# Exploring a minibinder for a bacterial HepT-like protein

The starting design is a helical, 63-residue minibinder that rests against helices of a bacterial HepT-like domain-containing protein. All structures and outcomes here are computed, so they are plausible predictions that no measurement has confirmed.

Target sequence: MTIDELKQFCEEELNNINRIIGELETVYTPEKTGYTLAEQAGIAAFVINIYGGIEKILKQILLYDKLDVKDAPEWHEKVLRKSAEIGIVPPDLSKVLSNYLAFRNFFIYSYMFNIKWDDIKALVDAVKGVADTFGKEVHEYIQTI

Starting binder: QRRRSSAENLSESEERLARAFVRALINEGMDRETIVKIVEEYGRIFDDDDKEYMLEILAEELQ

This is the structural model for those sequences.
């Protein structure tokens, strides 16, 4: 993969993340209360899909640099740690992303449907801002390589 | 045309939410059998219309 191919991959995936956020905004409003459990599960899934796109970009950048982040059970944590170590994301953004990873792990591995609305709401309310900040960090990082 | 997908009984919002749910499970690498089990056996979250639509999405997304 060339640097131009990596840049195109990142742009396409950032565009996909923004499209998913737009879809989320058609089904979620911060002012609404009383979402059903099915709706809450769907909103949580949007958050996880957006985070997954962010993680996919980080993984591809690390693979471009020949860093071993393949297919181990702990690769999700390794991607975030390595991304902060090599400067793709600053420490504050890395901490925020770790909250999304923890949420994803809870959703996937522990009582998949036992998610509290307050946890979902905190993440969904912040996710557009997190994605926007991440997009800026990716664009800045790609220009250094 | 009366005979349509199970999505006919869902609002557009419900369809988007259901699609997001199935896609999240696929993206996390769960196999088809596991996703079917989740969709069918945890009925206290999903009604029959949600379940039918999710299984249709699963079939569309997995080859």
């Amino acid at each position: 993969m060339t640097i131009d191919e990596l840049k195109q991959f990142c742009e396409e995936e950032l565009n996909n993340i923004n499209r998913i956020i737009g879809e989320l905004e058609t089904v979620y409003t911060p002012e609404k209360t009383g979402y059903t459990l099915a709706e809450q599960a769907g909103i949580a899934a949007f958050v996880i899909n957006i985070y997954g796109g962010i993680e996919k970009i980080l993984k591809q950048i690390l693979l471009y640099d020949k860093l071993d982040v393949k297919d181990a059970p702990e690769w999700h944590e390794k991607v975030l740690r390595k991304s902060a170590e090599i400067g793709i994301v600053p420490p504050d953004l890395s901490k925020v992303l770790s909250n999304y990873l923890a949420f994803r792990n809870f959703f996937i591995y522990s009582y998949m449907f036992n998610i509290k609305w307050d946890d979902i709401k905190a993440l969904v309310d912040a996710v557009k801002g997190v994605a926007d900040t991440f997009g800026k960090e990716v664009h800045e990082y790609i220009q250094t390589i | 045309q009366r005979r349509r997908s199970s999505a006919e009984n869902l609002s557009e919002s419900e369809e988007r939410l259901a699609r997001a749910f199935v896609r999240a499970l696929i993206n996390e690498g769960m196999d088809r059998e596991t996703i079917v089990k989740i969709v069918e056996e945890y009925g206290r979250i999903f009604d029959d219309d949600d379940k039918e639509y999710m299984l249709e999405i699963l079939a569309e997304e997995l080859q």

The binder's first helix supplies most of the interface. Its Leu17, Ala20, Phe21 and Ala24 cover a largely nonpolar surface that includes target Gly42, Ala45, Phe46 and Phe107, while its Glu28 forms a salt bridge with target Arg104. Binder Tyr42, Ile45 and Phe46, in and just after the second helix, meet a patch around target Leu37, Ala38 and Phe113.

Each mutant is compared with the parent sequence, the best binder so far.

## 1. L17I

Binder Leu17 lies against target Val27, Glu39, Gly42, Ile43 and Phe46. What happens with its isomer, isoleucine?

Result: Predicted affinity decreases, and no reliable binding pose emerges. Isoleucine branches nearer the backbone, which may fit less well in this parent.

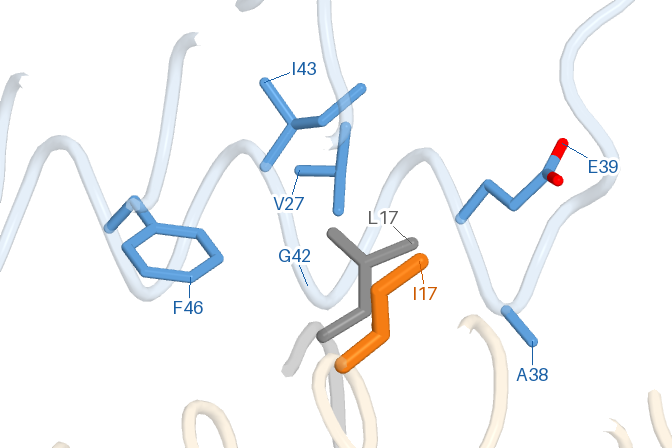
L17I beside target Val27, Gly42 and Phe46, with the old side chain gray, the new one orange and target residues blue. In every panel, a dashed line is a polar contact in that particular model; the text goes by what most predictions agree on, which may be fewer bonds.

## 2. E12P

Binder Glu12, in the first helix, has no lasting contact with the target. What does proline do here?

Result: The mutant is predicted to bind more tightly and becomes the parent sequence. Pro12 makes no steady contact either, so contacts do not explain the gain.

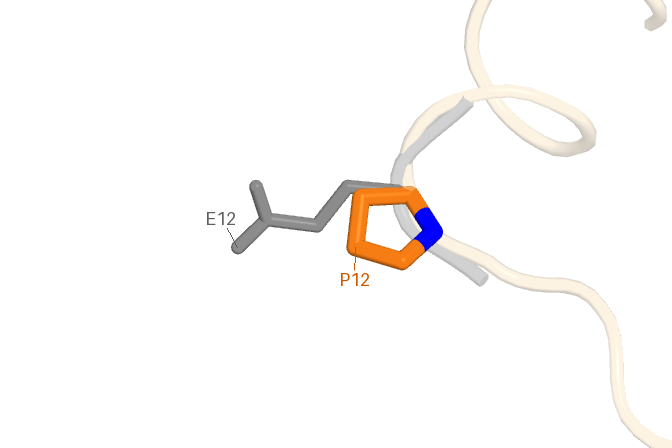
E12P, with no target residue close enough to draw.

## 3. L17K+R23Y

Binder Leu17 covers mostly nonpolar surface, while Arg23 sits near the binder's own, similarly charged Arg19. How do lysine and tyrosine compare?

Result: Predicted affinity decreases sharply, leaving the binder's placement uncertain. Burying lysine's charge is a plausible cost, though neither substitution is tested alone.

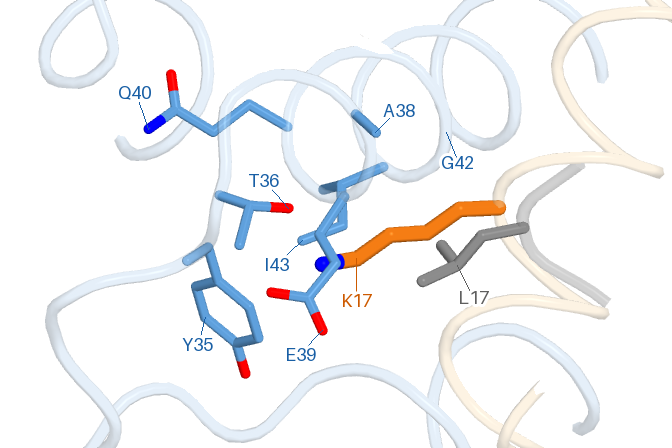
L17K overlaid on the parent's pose, near target Glu39, Gly42 and Ile43.

## 4. L25Q+F46V

Binder Leu25 grazes target Phe107, and binder Phe46 rests on target Ala38 and Ala41. What if the first becomes polar and the second smaller?

Result: The pair is predicted to be very harmful, with no dependable pose. Valine may fall short of the alanines, or glutamine may disturb the binder's own packing.

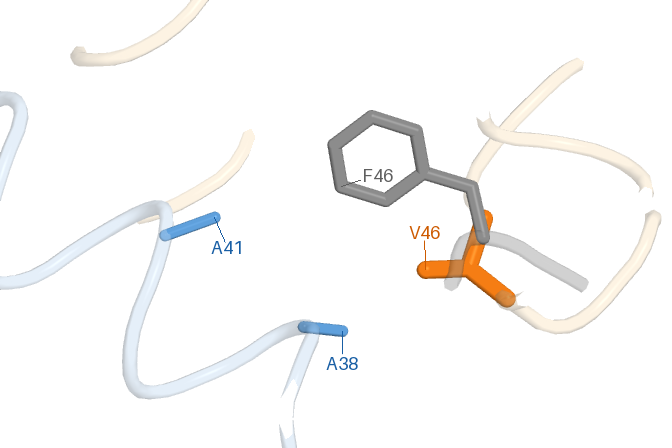
F46V overlaid on the parent's pose, beside target Ala38 and Ala41.

## 5. E28F+Y42I

Binder Glu28 pairs with target Arg104 and touches Ile108; binder Tyr42 meets target Tyr111 and Phe113. How do two hydrophobic replacements fare?

Result: This mutant is predicted to bind much more weakly, and its contacts are unresolved. Losing the charge pair, the aromatic packing or both could be responsible.

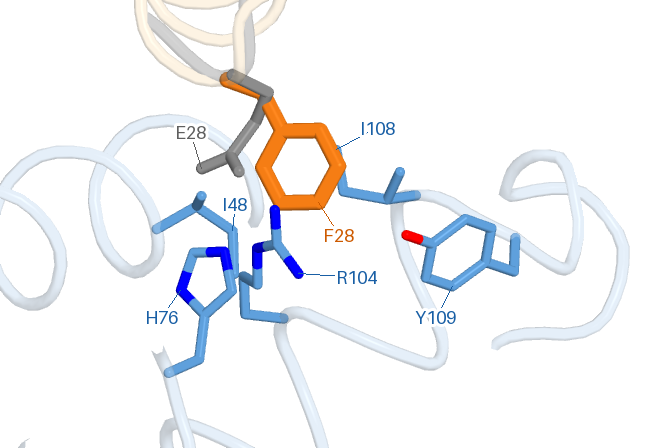
E28F overlaid on the parent's pose, near target Arg104, Ile108 and Tyr109.

## 6. L17R+A20D

Binder Leu17 and Ala20 both touch target Phe46, and Ala20 makes a backbone hydrogen bond to target Asn49. What follows when both become charged?

Result: Predicted affinity decreases greatly, and no clear pose remains. Either charge may have to shed water against nonpolar surface, which is costly.

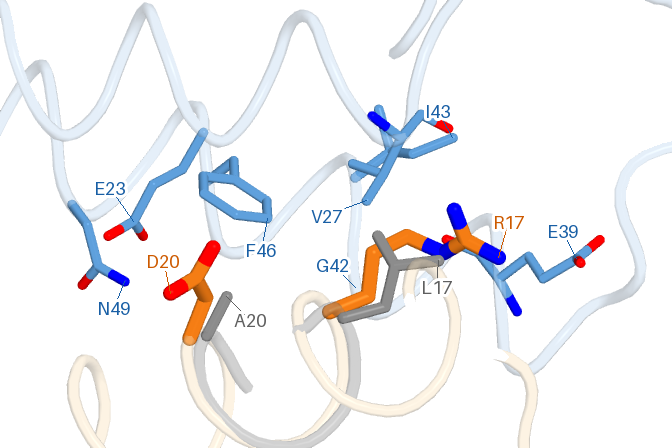
L17R+A20D overlaid on the parent's pose, near target Val27, Phe46 and Asn49.

## 7. L17R+E28D

Binder Leu17 sits over target Gly42 and Ile43, and binder Glu28 reaches target Arg104. What about arginine at 17 with a shorter acid at 28?

Result: The combination is predicted to be very harmful and cannot be placed reliably. Arginine resembles the earlier charged replacements of Leu17, making it a suspect, but aspartate's share is unknown.

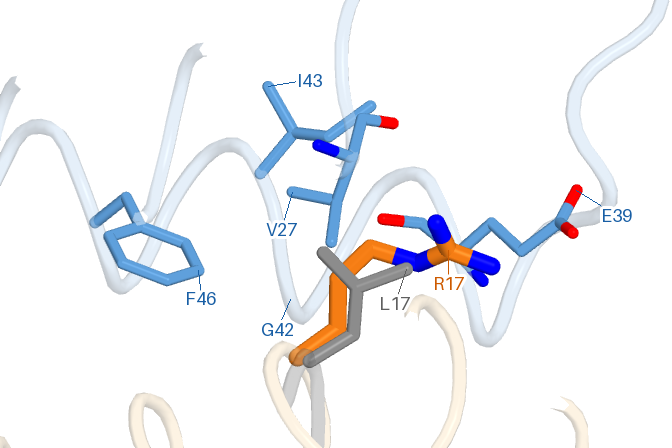
L17R overlaid on the parent's pose, near target Glu39, Ile43 and Phe46.

## 8. I45F+F46Y

Binder Ile45 contacts target Leu37, Ala38 and Phe113, while binder Phe46 covers target Ala38 and Ala41. How does this patch respond to larger side chains?

Result: Much weaker binding is predicted, without a trustworthy pose. The extra ring may crowd the patch, or tyrosine's hydroxyl may lack a partner.

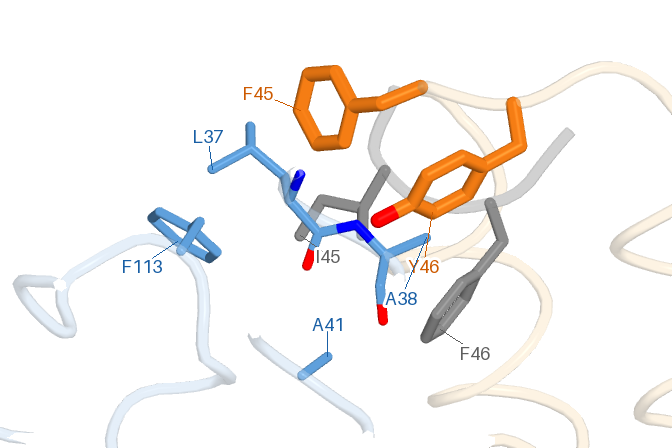
I45F+F46Y overlaid on the parent's pose, near target Leu37, Ala38, Ala41 and Phe113.

## 9. E28M

Binder Glu28 both packs against target Arg104 and attracts its charge. What does flexible, neutral methionine do instead?

Result: Predicted affinity decreases steeply, and the pose becomes uncertain. This lone substitution suggests that the negative charge matters.

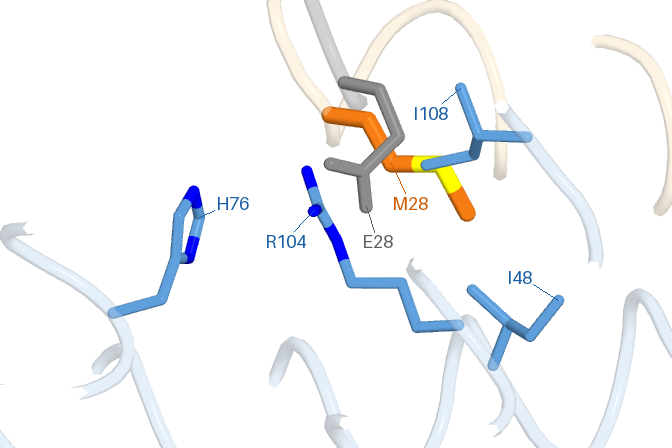
E28M near target Ile48, His76, Arg104 and Ile108.

## 10. E14P+E28S

Binder Glu14 has no steady target partner, whereas Glu28 has target Arg104. What comes of proline and serine at these positions?

Result: The mutant is predicted to bind far more weakly, with no settled placement. Serine cannot form the salt bridge, and proline may also distort the first helix.

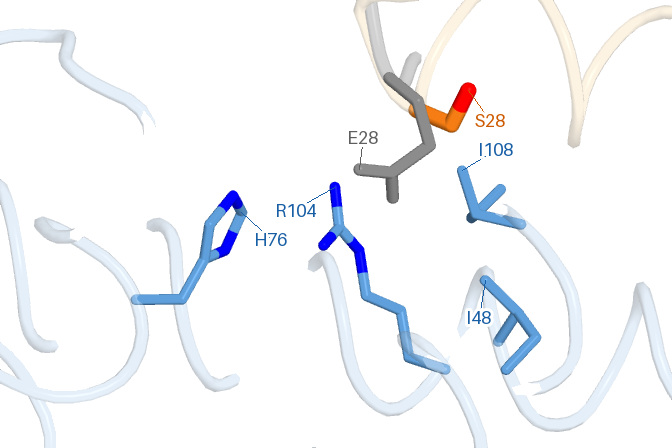
E28S overlaid on the parent's pose, near target Arg104 and Ile108.

## 11. E28R

Binder Glu28 lies beside target Arg104 and Ile108. What if its charge is reversed?

Result: The reversal is predicted to be very harmful. No reliable contacts emerge, but replacing attraction to Arg104 with repulsion is a likely cause.

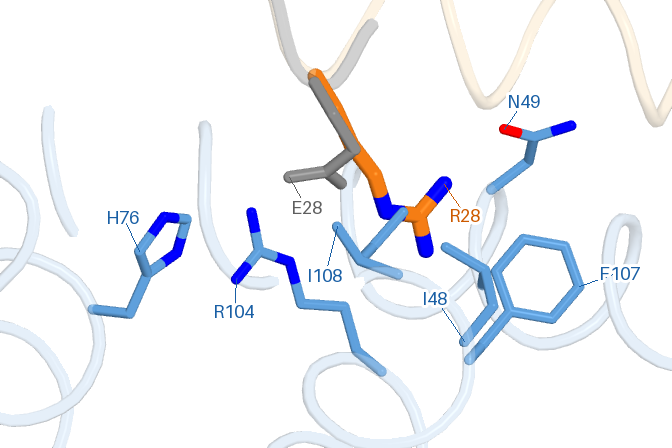
E28R overlaid on the parent's pose, near target Arg104, Phe107 and Ile108.

## 12. A24M+D50M

Binder Ala24 touches target Ala45 and makes a backbone hydrogen bond to Asn49. Binder Asp50, in the third helix, brushes target Ala38. What do two methionines change?

Result: Predicted affinity increases greatly, and both substitutions enter the parent sequence. Met24 keeps target Ala45 and adds Ile48, Phe107 and Ile108, while Met50 has no steady contact. Filling that hydrophobic space probably explains the gain, although Met24 is not tested alone.

Nearby, binder Glu28 gains a hydrogen bond to target Tyr109 and keeps its salt bridge to Arg104 without packing against it. Binder positions 24 and 27 lose hydrogen bonds to target Asn49, and binder Met30 leaves target Ile108.

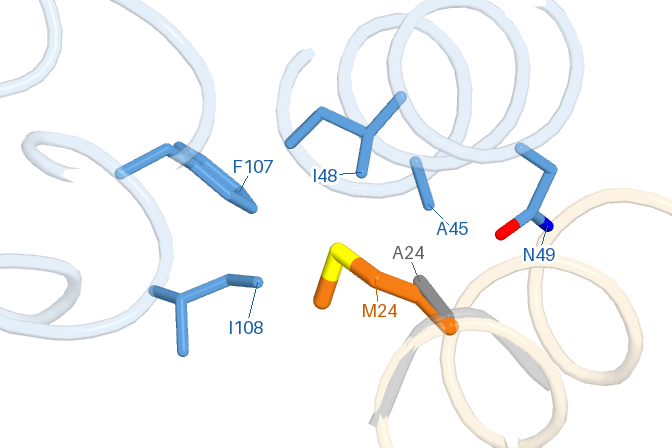
A24M among target Ala45, Ile48, Phe107 and Ile108.

## 13. L17G+E41M

Binder Leu17 still spans the surface around target Gly42, and binder Glu41 skims target Tyr111. How do glycine and methionine fare?

Result: Far weaker binding is predicted, and the pose is unresolved. Glycine removes side-chain packing and may loosen the helix, though Met41 could contribute.

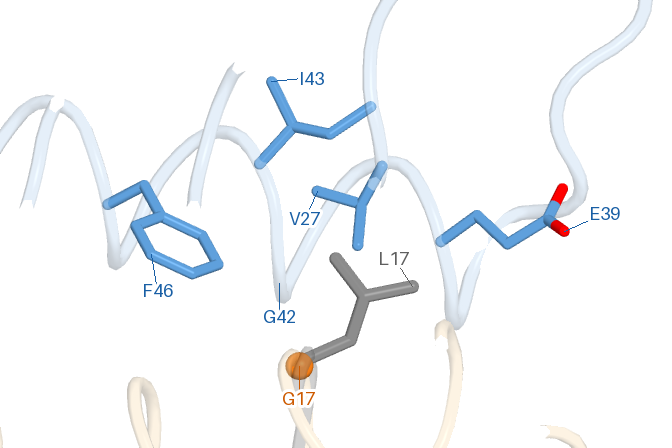
L17G overlaid on the parent's pose, near target Val27, Gly42 and Phe46.

## 14. E28D

Binder Glu28 now engages target Arg104, Ile108 and Tyr109. Does shortening it by one carbon matter?

Result: The substitution is predicted to be harmless, with no clear gain, so the parent sequence stays. Asp28 keeps the salt bridge, the Tyr109 hydrogen bond and the Ile108 contact, suggesting that charge matters more than length.

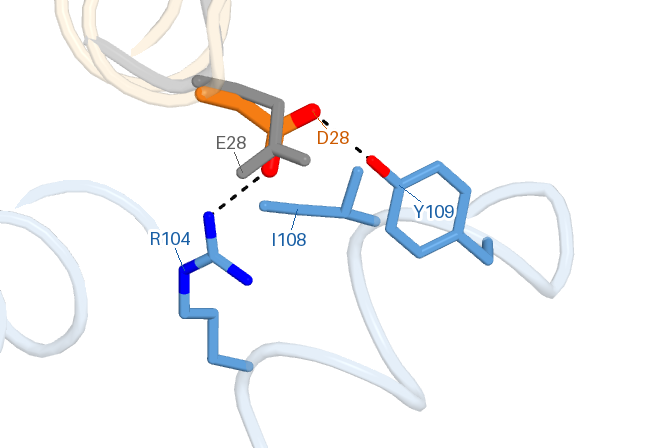
E28D beside target Arg104, Ile108 and Tyr109.

## 15. L17I+L58A

Binder Leu17 touches target Val27, Glu39, Gly42, Ile43 and Phe46; binder Leu58, in the third helix, has no steady target contact. What do isoleucine and alanine do together?

Result: The pair is predicted to be helpful and is carried forward. Ile17 retains only target Glu39 and Gly42, and Ala58 gains no partner, so contacts do not explain the improvement. Since L17I alone was unfavorable earlier, L58A or the intervening substitutions may make the difference.

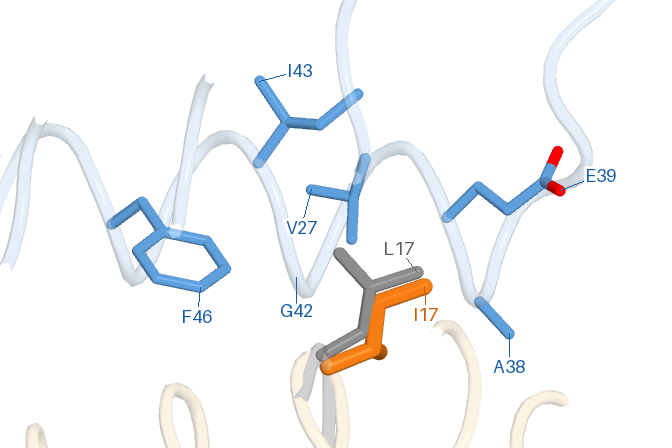
L17I near target Val27, Glu39, Gly42 and Phe46.

## 16. E28D

Binder Glu28 holds its salt bridge to target Arg104 and its hydrogen bond to Tyr109. How does aspartate compare in this parent?

Result: Predicted affinity is essentially unchanged, and Glu28 stays. Asp28 preserves both bonds and touches target Ile108, so either acid appears to serve.

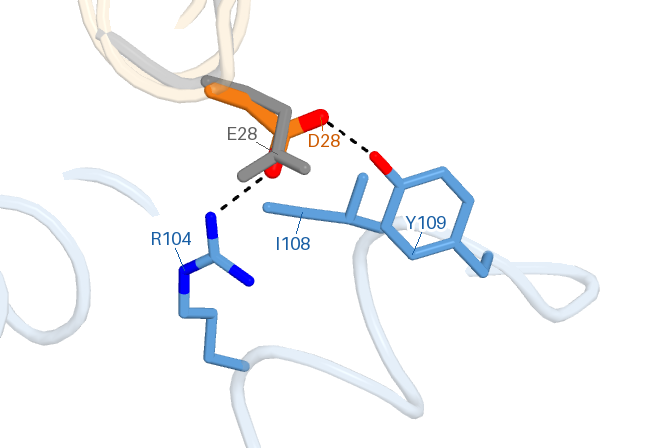
E28D with target Arg104, Ile108 and Tyr109.

## What does this target want from a binder?

The best design carries E12P+L17I+A24M+D50M+L58A and is predicted to bind much more tightly than the start.

Final binder: QRRRSSAENLSPSEERIARAFVRMLINEGMDRETIVKIVEEYGRIFDDDMKEYMLEIAAEELQ

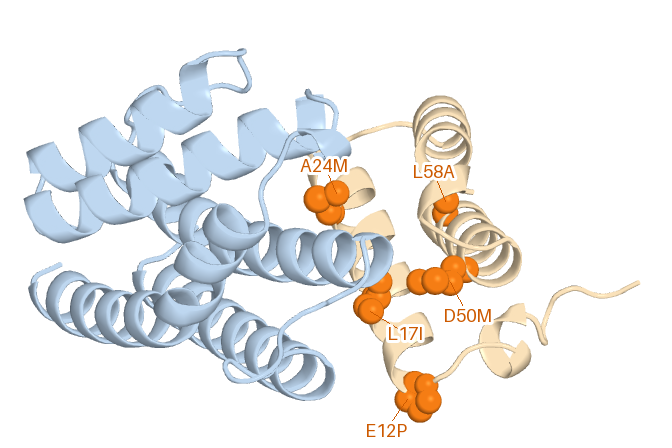
The final complex, with the target pale blue, the binder pale orange and changed side chains as orange spheres.

The predictions favor a nonpolar helical face at binder positions 17, 20, 21 and 24. Small Ala20 lies against target Phe46, aromatic Phe21 covers target Ala41, Ala45, Phe107 and Met112, and long Met24 reaches target Ile48, Phe107 and Ile108. Position 17 suits leucine or, in the final background, isoleucine. Position 28 calls for an acid facing target Arg104 and Tyr109. At the edges, binder Arg16 hydrogen-bonds to target Thr26, while hydrophobic Ile45 and Phe46 cover the patch around target Ala38.

The predictions most clearly disfavor removing the negative charge at 28. Evidence from paired substitutions also argues against a charge or glycine at 17, an acid at 20, and resizing the side chains at 45 and 46.